The target was a ketosteroid isomerase homolog.

Target sequence: MMQSTATSDHISSSEAATLERFIHVYQALRKDNLDTLDTIYSHDVVFEDPAHRIEGYDNLARYFDTMYTNVTDCRFEIHDHAVNGDIAFISWTMTLSHPKLEGGAERAVKGCTKLGLKEGRVVMHRDFFDLGEMLYEALPVLGSAVKMIKKRLGQ

Starting minibinder sequence: RKRLRRILREAAEMPQHSEFQRELLDLMEAVNDAIEKEKDPKKRRFLEAVLDELETVYEVLYGP

Folding the sequences together gives this model.
């Protein structure tokens, strides 16, 4: 039994195990396995992003059902992650295609997420990403205006 | 404006709105009001294109 080195890393953070499960589920997430989200979220989770606030797992599950029904594809790649107590952070790239955006062309959006962890589950989930990059920069009139403004401001 | 009326009706049935959702609804109404007041056909067509795209943003984020 090798409890001194590898086991002490696991013993020091049950939150790390929760985060690893979250990462595994999200990187495998597809339209046909959305019920796996049940294994990572608490019943009373609060989920937020720049456009939504969703309270409760039943509402979150319905949100994911609608989203994956409406996109052509949506996948996550998780890059960096860290945990400190009951708080975790991840960085990611979401690859998505939607029939109403750029003719269904595949698009990549970078972001990060703050997670609140409790009793082996996520109780708080907050996404941070550029909503323009995901959505309205893909539209002819709005996208041209926003890209021009961003170009000028970044100079 | 049949699409916007549907959006507004569905939004009124929702118990809560995020800040972005509320701002977007307000913006769509303001653009629609500007369309109704605009007498220049060229400017009106531009405003209609803007509203159409805002409605698309709304439907992608909050539609059924």
């Amino acid at each position: 039994m090798m409890q001194s080195t590898a086991t002490s890393d696991h013993i020091s953070s049950s939150e790390a195990a929760t985060l690893e499960r979250f990462i595994h589920v999200y990187q495998a997430l597809r339209k046909d396995n959305l019920d796996t989200l049940d294994t990572i979220y608490s019943h009373d989770v609060v989920f937020e992003d720049p456009a939504h606030r969703i309270e409760g797992y039943d509402n979150l599950a319905r949100y994911f059902d609608t989203m994956y029904t409406n996109v052509t594809d949506c996948r996550f790649e998780i890059h960096d992650h860290a945990v400190n107590g009951d708080i975790a952070f991840i960085s990611w790239t979401m690859t998505l295609s939607h029939p109403k955006l750029e003719g269904g062309a595949e698009r990549a959006v970078k972001g990060c997420t703050k997670l609140g962890l409790k009793e082996g589950r996520v109780v708080m989930h907050r996404d941070f990403f550029d909503l323009g990059e995901m959505l309205y920069e893909a539209l002819p009139v709005l996208g041209s205006a926003v890209k021009m403004i961003k170009k000028r401001l970044g100079q | 404006r049949k699409r916007l009326r549907r959006i507004l009706r569905e939004a009124a049935e929702m118990p809560q709105h995020s800040e972005f959702q509320r701002e977007l609804l307000d913006l769509m109404e303001a653009v629609n009001d500007a369309i109704e007041k605009e007498k220049d056909p060229k400017k009106r067509r531009f405003l209609e294109a803007v509203l159409d795209e805002l409605e698309t943003v709304y439907e992608v984020l909050y539609g059924p």

Every structure and binding effect described here was predicted by computation, and none was measured.

## Mutant 1: position 61

L61I made the modelled interaction much weaker. Leu61, in the binder's third helix, had packed against the target's Ala51, His52 and Leu135. Isoleucine kept the backbone hydrogen bond to His52 but no longer packed against it. The two side chains are the same size, so branching closer to the backbone probably spoiled the fit.

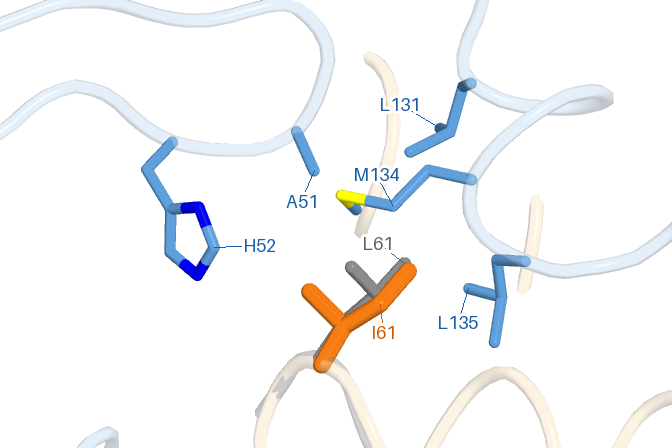
L61I beside target Ala51, His52 and Leu135, with the old side chain gray, the new one orange and target residues blue. Throughout, dashed lines are the polar contacts of just the one model drawn; a bond that most other predictions lack is treated as absent in the text.

## Mutant 2: position 46

With F46Y, the design was predicted to bind better, and it became the baseline. Both rings lay against the target's Val141, and the added hydroxyl found no new partner, so the contacts did not explain the gain.

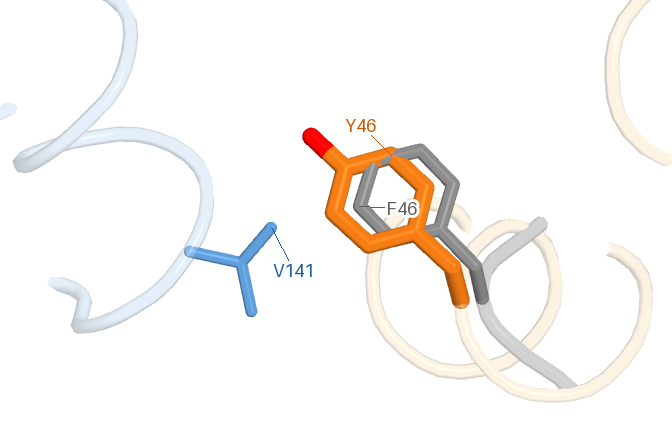
F46Y beside target Val141.

## Mutant 3: positions 50, 53 and 60

The mutant carrying V50R, E53Q and V60T was expected to be a much weaker binder and could not be placed reliably on the target. The binder's Glu53 had hydrogen-bonded to the backbone of target Val141 and Leu142, where a neutral amide may be a poorer acceptor. Binder Val50 had grazed those same residues, while Val60 had rested against target His98, Lys100 and Leu135. Making either valine polar could also have contributed.

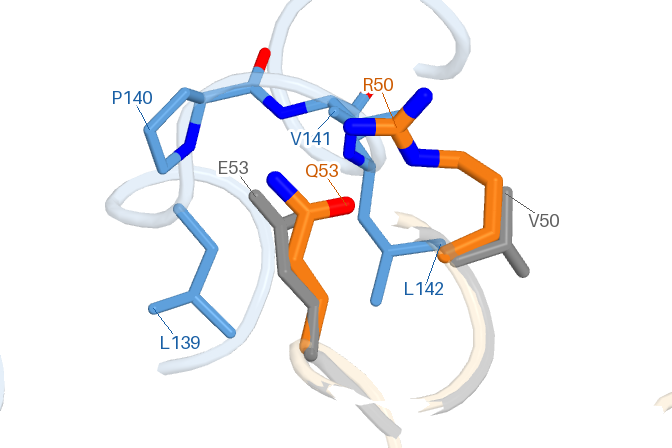
E53Q and V50R, overlaid on the baseline pose, near target Leu139 to Leu142.

## Mutant 4: positions 50, 53 and 60

Combining V50I, E53L and V60I greatly weakened the modelled interaction, and the binding position was again uncertain. Both valine replacements stayed hydrophobic, but a leucine side chain cannot form the hydrogen bonds Glu53 had made. That loss was a plausible cause, though the bulkier isoleucines may have added to it.

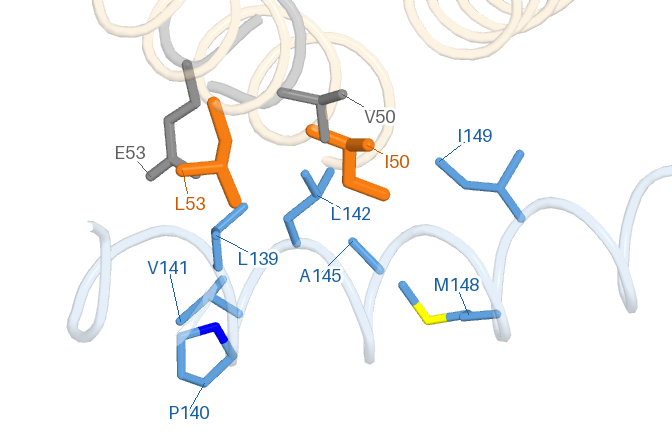
E53L and V50I near target Leu139 to Leu142, Ala145, Met148 and Ile149.

## Mutant 5: positions 20, 29 and 53

F20Y, E29R and E53D together gave a stronger modelled interaction and were carried forward. In the binder's second helix, Tyr20 still packed against target Ala51 and Leu131 and added a hydrogen bond to Tyr136, while position 29 had no lasting contact before or after. The shorter Asp53 gave up target Pro140 but held both hydrogen bonds to the target backbone. Binder Thr56 shifted from target Lys100 to Leu139, and binder Val60 gained target Leu101. The new hydrogen bond and adjusted packing may both have helped.

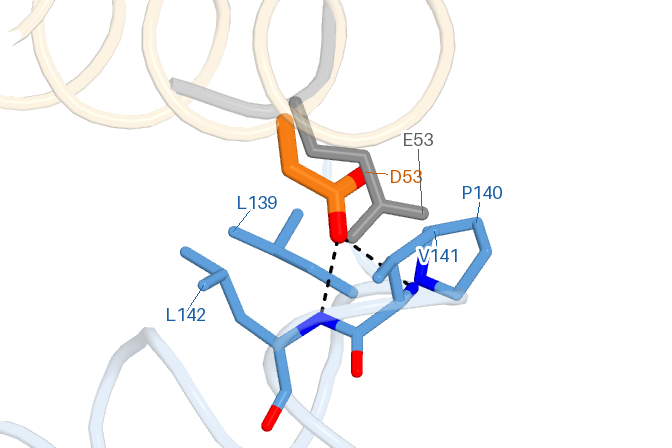
E53D beside target Leu139 to Leu142.

## Mutant 6: positions 59, 63 and 64

After E59G, G63S and P64L, the design was predicted to bind worse. Glycine removed the binder's salt bridge to target Lys100 and is also a poor helix former. In the binder's tail, Ser63 took over the backbone hydrogen bond to target Asn70 from position 64, and Leu64 packed against target Thr66. These contacts apparently did not make up for the losses.

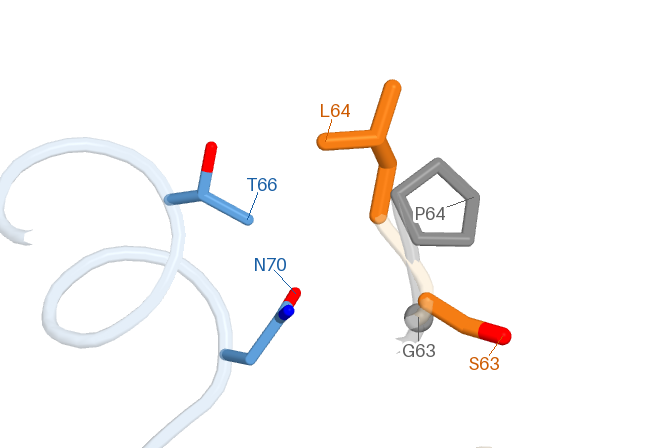
P64L and G63S beside target Thr66 and Asn70.

## Mutant 7: positions 53, 61 and 62

D53N, L61M and Y62W yielded what was expected to be a far weaker binder. Asn53 and Met61 kept their predecessors' target partners, while Trp62 lost the hydrogen bond from Tyr62 to the backbone of target Ala51. So small a change in contacts hardly explained the drop. The missing charge at 53 or altered shapes at 61 and 62 may have mattered.

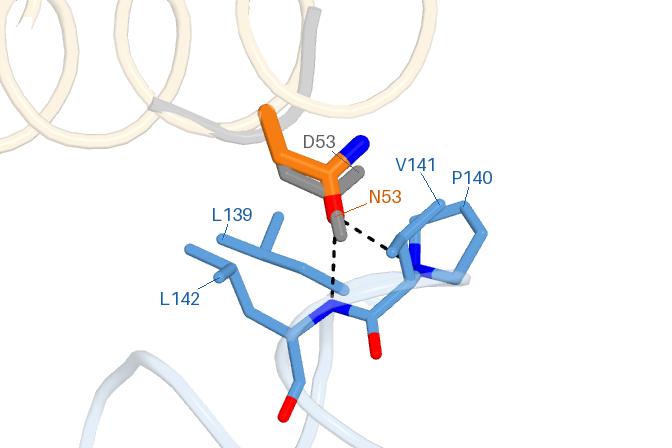
D53N beside target Leu139 to Leu142.

## Mutant 8: positions 20, 46 and 49

The modelled interaction became much weaker with Y20E, Y46I and A49L, and no dependable binding arrangement emerged. Glu20 put a charge where a ring had covered the target's nonpolar Ala51 and Leu131, probably a costly exchange. The other substitutions removed a ring and added bulk at binder positions facing target Val141.

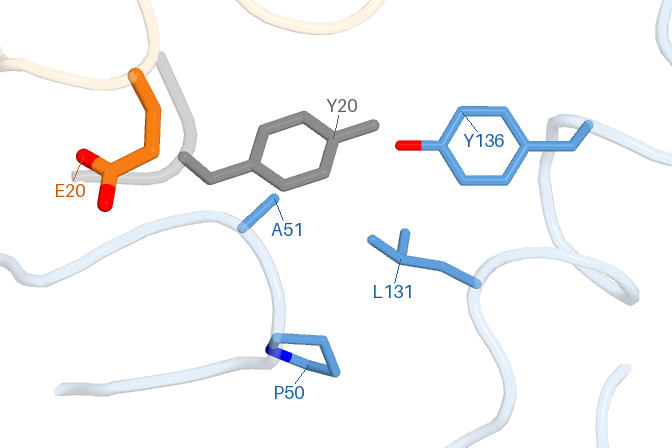
Y20E near target Pro50, Ala51, Leu131 and Tyr136.

## Mutant 9: positions 23, 46 and 62

A mutant with E23A, Y46F and Y62F was predicted to bind better and replaced the baseline. Position 23 stayed clear of the interface, and the restored Phe46 still met target Val141. Phe62 packed against target Ala51 and His52 without tyrosine's hydrogen bond, which was evidently dispensable here. No new contact accounted for the gain, and reverting position 46, where tyrosine alone had helped, was not necessarily part of it.

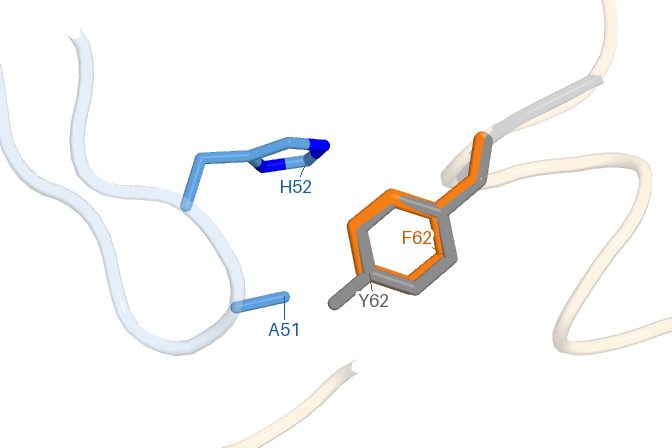
Y62F beside target Ala51 and His52.

## Mutant 10: positions 20, 53 and 62

Y20H, D53V and F62T sharply weakened the modelled interaction, leaving the binder's placement in doubt. Valine could not reproduce Asp53's hydrogen bonds to the target backbone, and smaller, more polar side chains replaced both rings that had flanked target Ala51. Any of these losses could have been responsible.

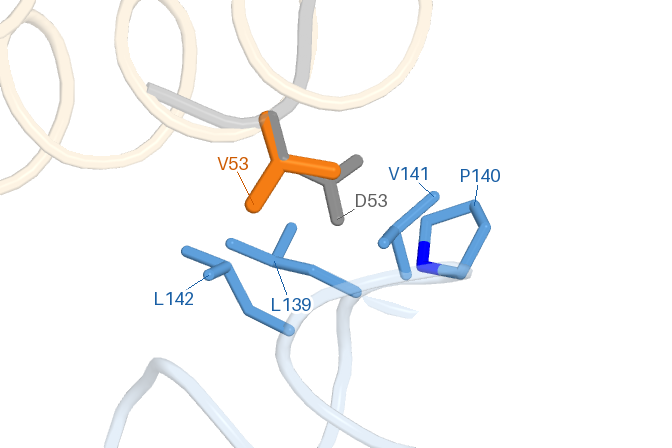
D53V, overlaid on the baseline pose, near target Leu139 to Leu142.

## Mutant 11: positions 53, 61 and 63

Predicted binding was far worse with D53S, L61V and G63P. Ser53 hydrogen-bonded to the backbone of target Pro140 instead of Val141 and Leu142. Val61 lost its packing against target Ala51, His52 and Leu135, and binder Phe62 slipped off Ala51. Pro63 touched target Thr66, Met67 and Asn70, but the tail's hydrogen bonds to Asn70 disappeared. The damage appeared to be spread across the interface.

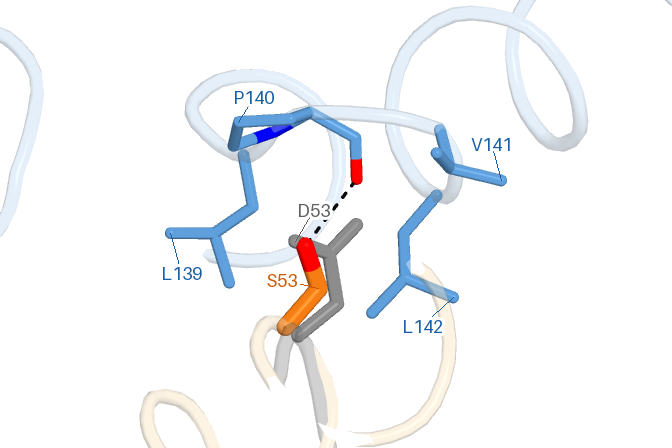
D53S beside target Leu139 to Leu142.

## Mutant 12: position 63

G63A left the modelled interaction essentially unchanged, and the baseline kept glycine. Ala63 retained the backbone hydrogen bond to target Asn70, while binder Pro64 lost its own, suggesting some leeway in the tail.

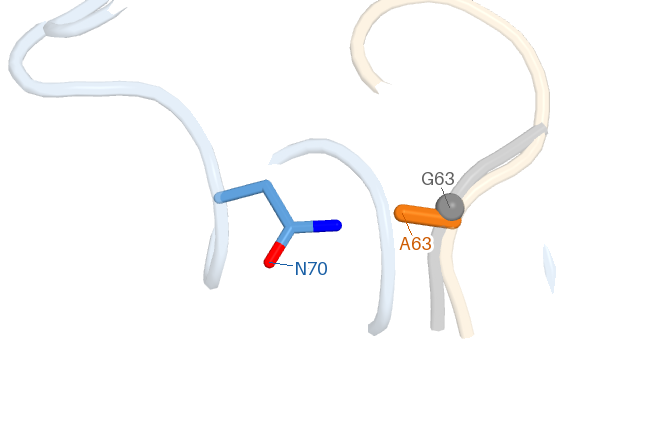
G63A beside target Asn70.

## Mutant 13: positions 53, 54 and 61

With D53E, L54I and L61M, the design was expected to be a weaker binder. Glu53 kept its hydrogen bonds and regained target Pro140, and position 54 still only brushed target Leu142. However, Met61 missed target Ala51, while binder Val57 and Glu59 stopped packing against target Leu135 and Lys100, respectively. The third helix may have sat less snugly.

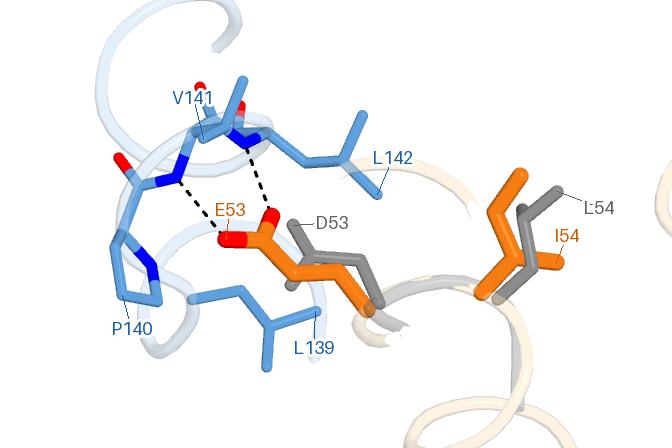
D53E and L54I beside target Leu139 to Leu142.

## Mutant 14: position 60

V60I alone weakened the modelled interaction. Valine had nestled among the target's His98, Lys100, Leu101 and Leu135. Isoleucine lost Lys100, and binder Glu59 also stopped packing against that lysine, although binder Thr56 picked it up. One extra carbon seemed enough to disturb this site.

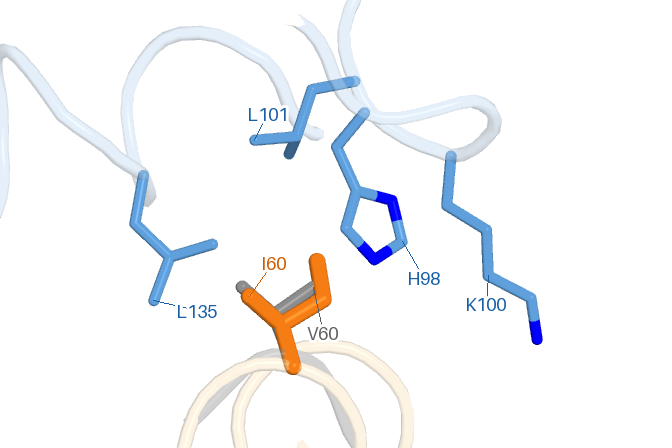
V60I among target His98, Lys100, Leu101 and Leu135.

## Mutant 15: positions 18, 20 and 60

The combination of S18V, Y20W and V60R was predicted to bind much worse, with no trustworthy pose. Valine lacked the hydroxyl with which the binder's loop residue Ser18 had bonded to the backbone of target Ala51. Tryptophan removed the hydroxyl that had reached target Tyr136, and Arg60 likely brought both crowding and repulsion beside target Lys100.

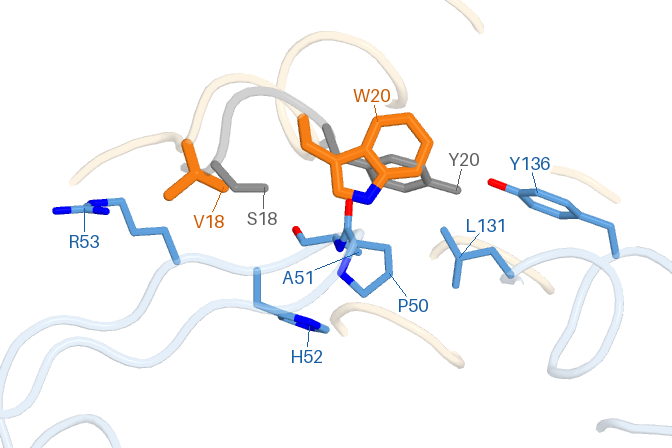
Y20W and S18V, overlaid on the baseline pose, near target Pro50 to Arg53, Leu131 and Tyr136.

## Mutant 16: positions 18, 20 and 60

S18Y, Y20I and V60M produced a much weaker modelled interaction and an unresolved binding position. Tyr18 was far larger than the serine beside target Ala51 and His52, Ile20 offered neither ring nor hydroxyl, and Met60 may have overfilled valine's site. Their separate effects could not be distinguished.

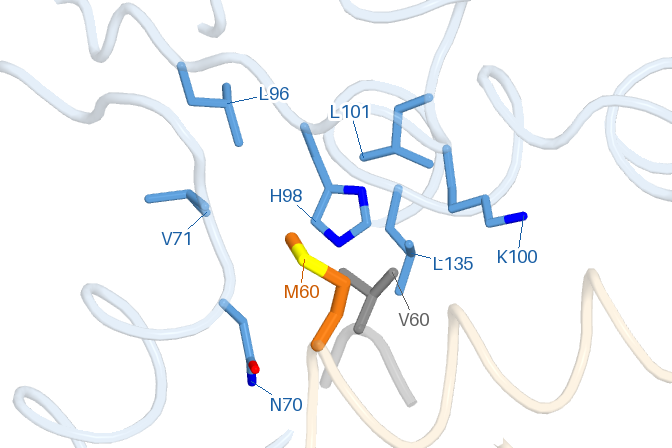
V60M near target His98, Lys100, Leu101 and Leu135.

## What the predictions favored

Mutant 9 was the best design overall and was predicted to bind far better than the start. It carried F20Y, E23A, E29R, E53D and Y62F.

Final minibinder sequence: RKRLRRILREAAEMPQHSEYQRALLDLMRAVNDAIEKEKDPKKRRFLEAVLDDLETVYEVLFGP

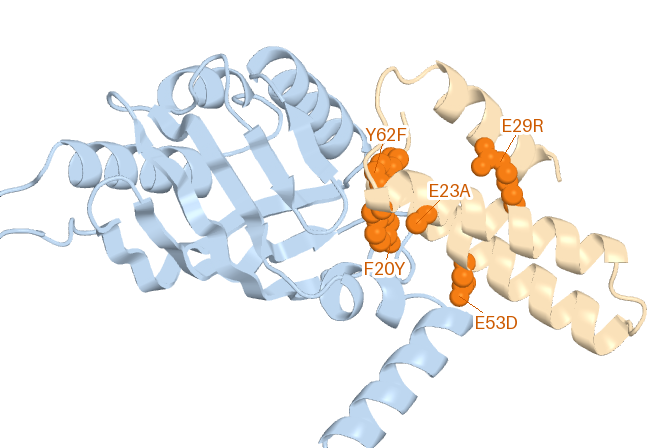
The final complex, with the target pale blue, the binder pale orange and side chains that differ from the start as orange spheres.

The predictions favored closely fitted hydrophobic side chains on the binder's third helix. The clearest cases were Leu61 against target Ala51, His52 and Leu135, and Val60 among target His98, Lys100, Leu101 and Leu135, since isoleucine alone hurt at either position. Binder Val57 added packing against target Leu135 and Tyr136. Phenylalanine or tyrosine served at 46, facing target Val141, and at 20 and 62, flanking target Ala51, with Tyr20 also bonding to target Tyr136.

The favored polar anchors were an acid at binder position 53 (aspartate in the best design) for the backbone of target Val141 and Leu142, Ser18 for the backbone of target Ala51, and Glu59 for target Lys100. That evidence came from combined substitutions and was less direct. The predictions argued against a neutral residue at 53, extra bulk at 60, branching near the backbone at 61, and loss of the ring at 20.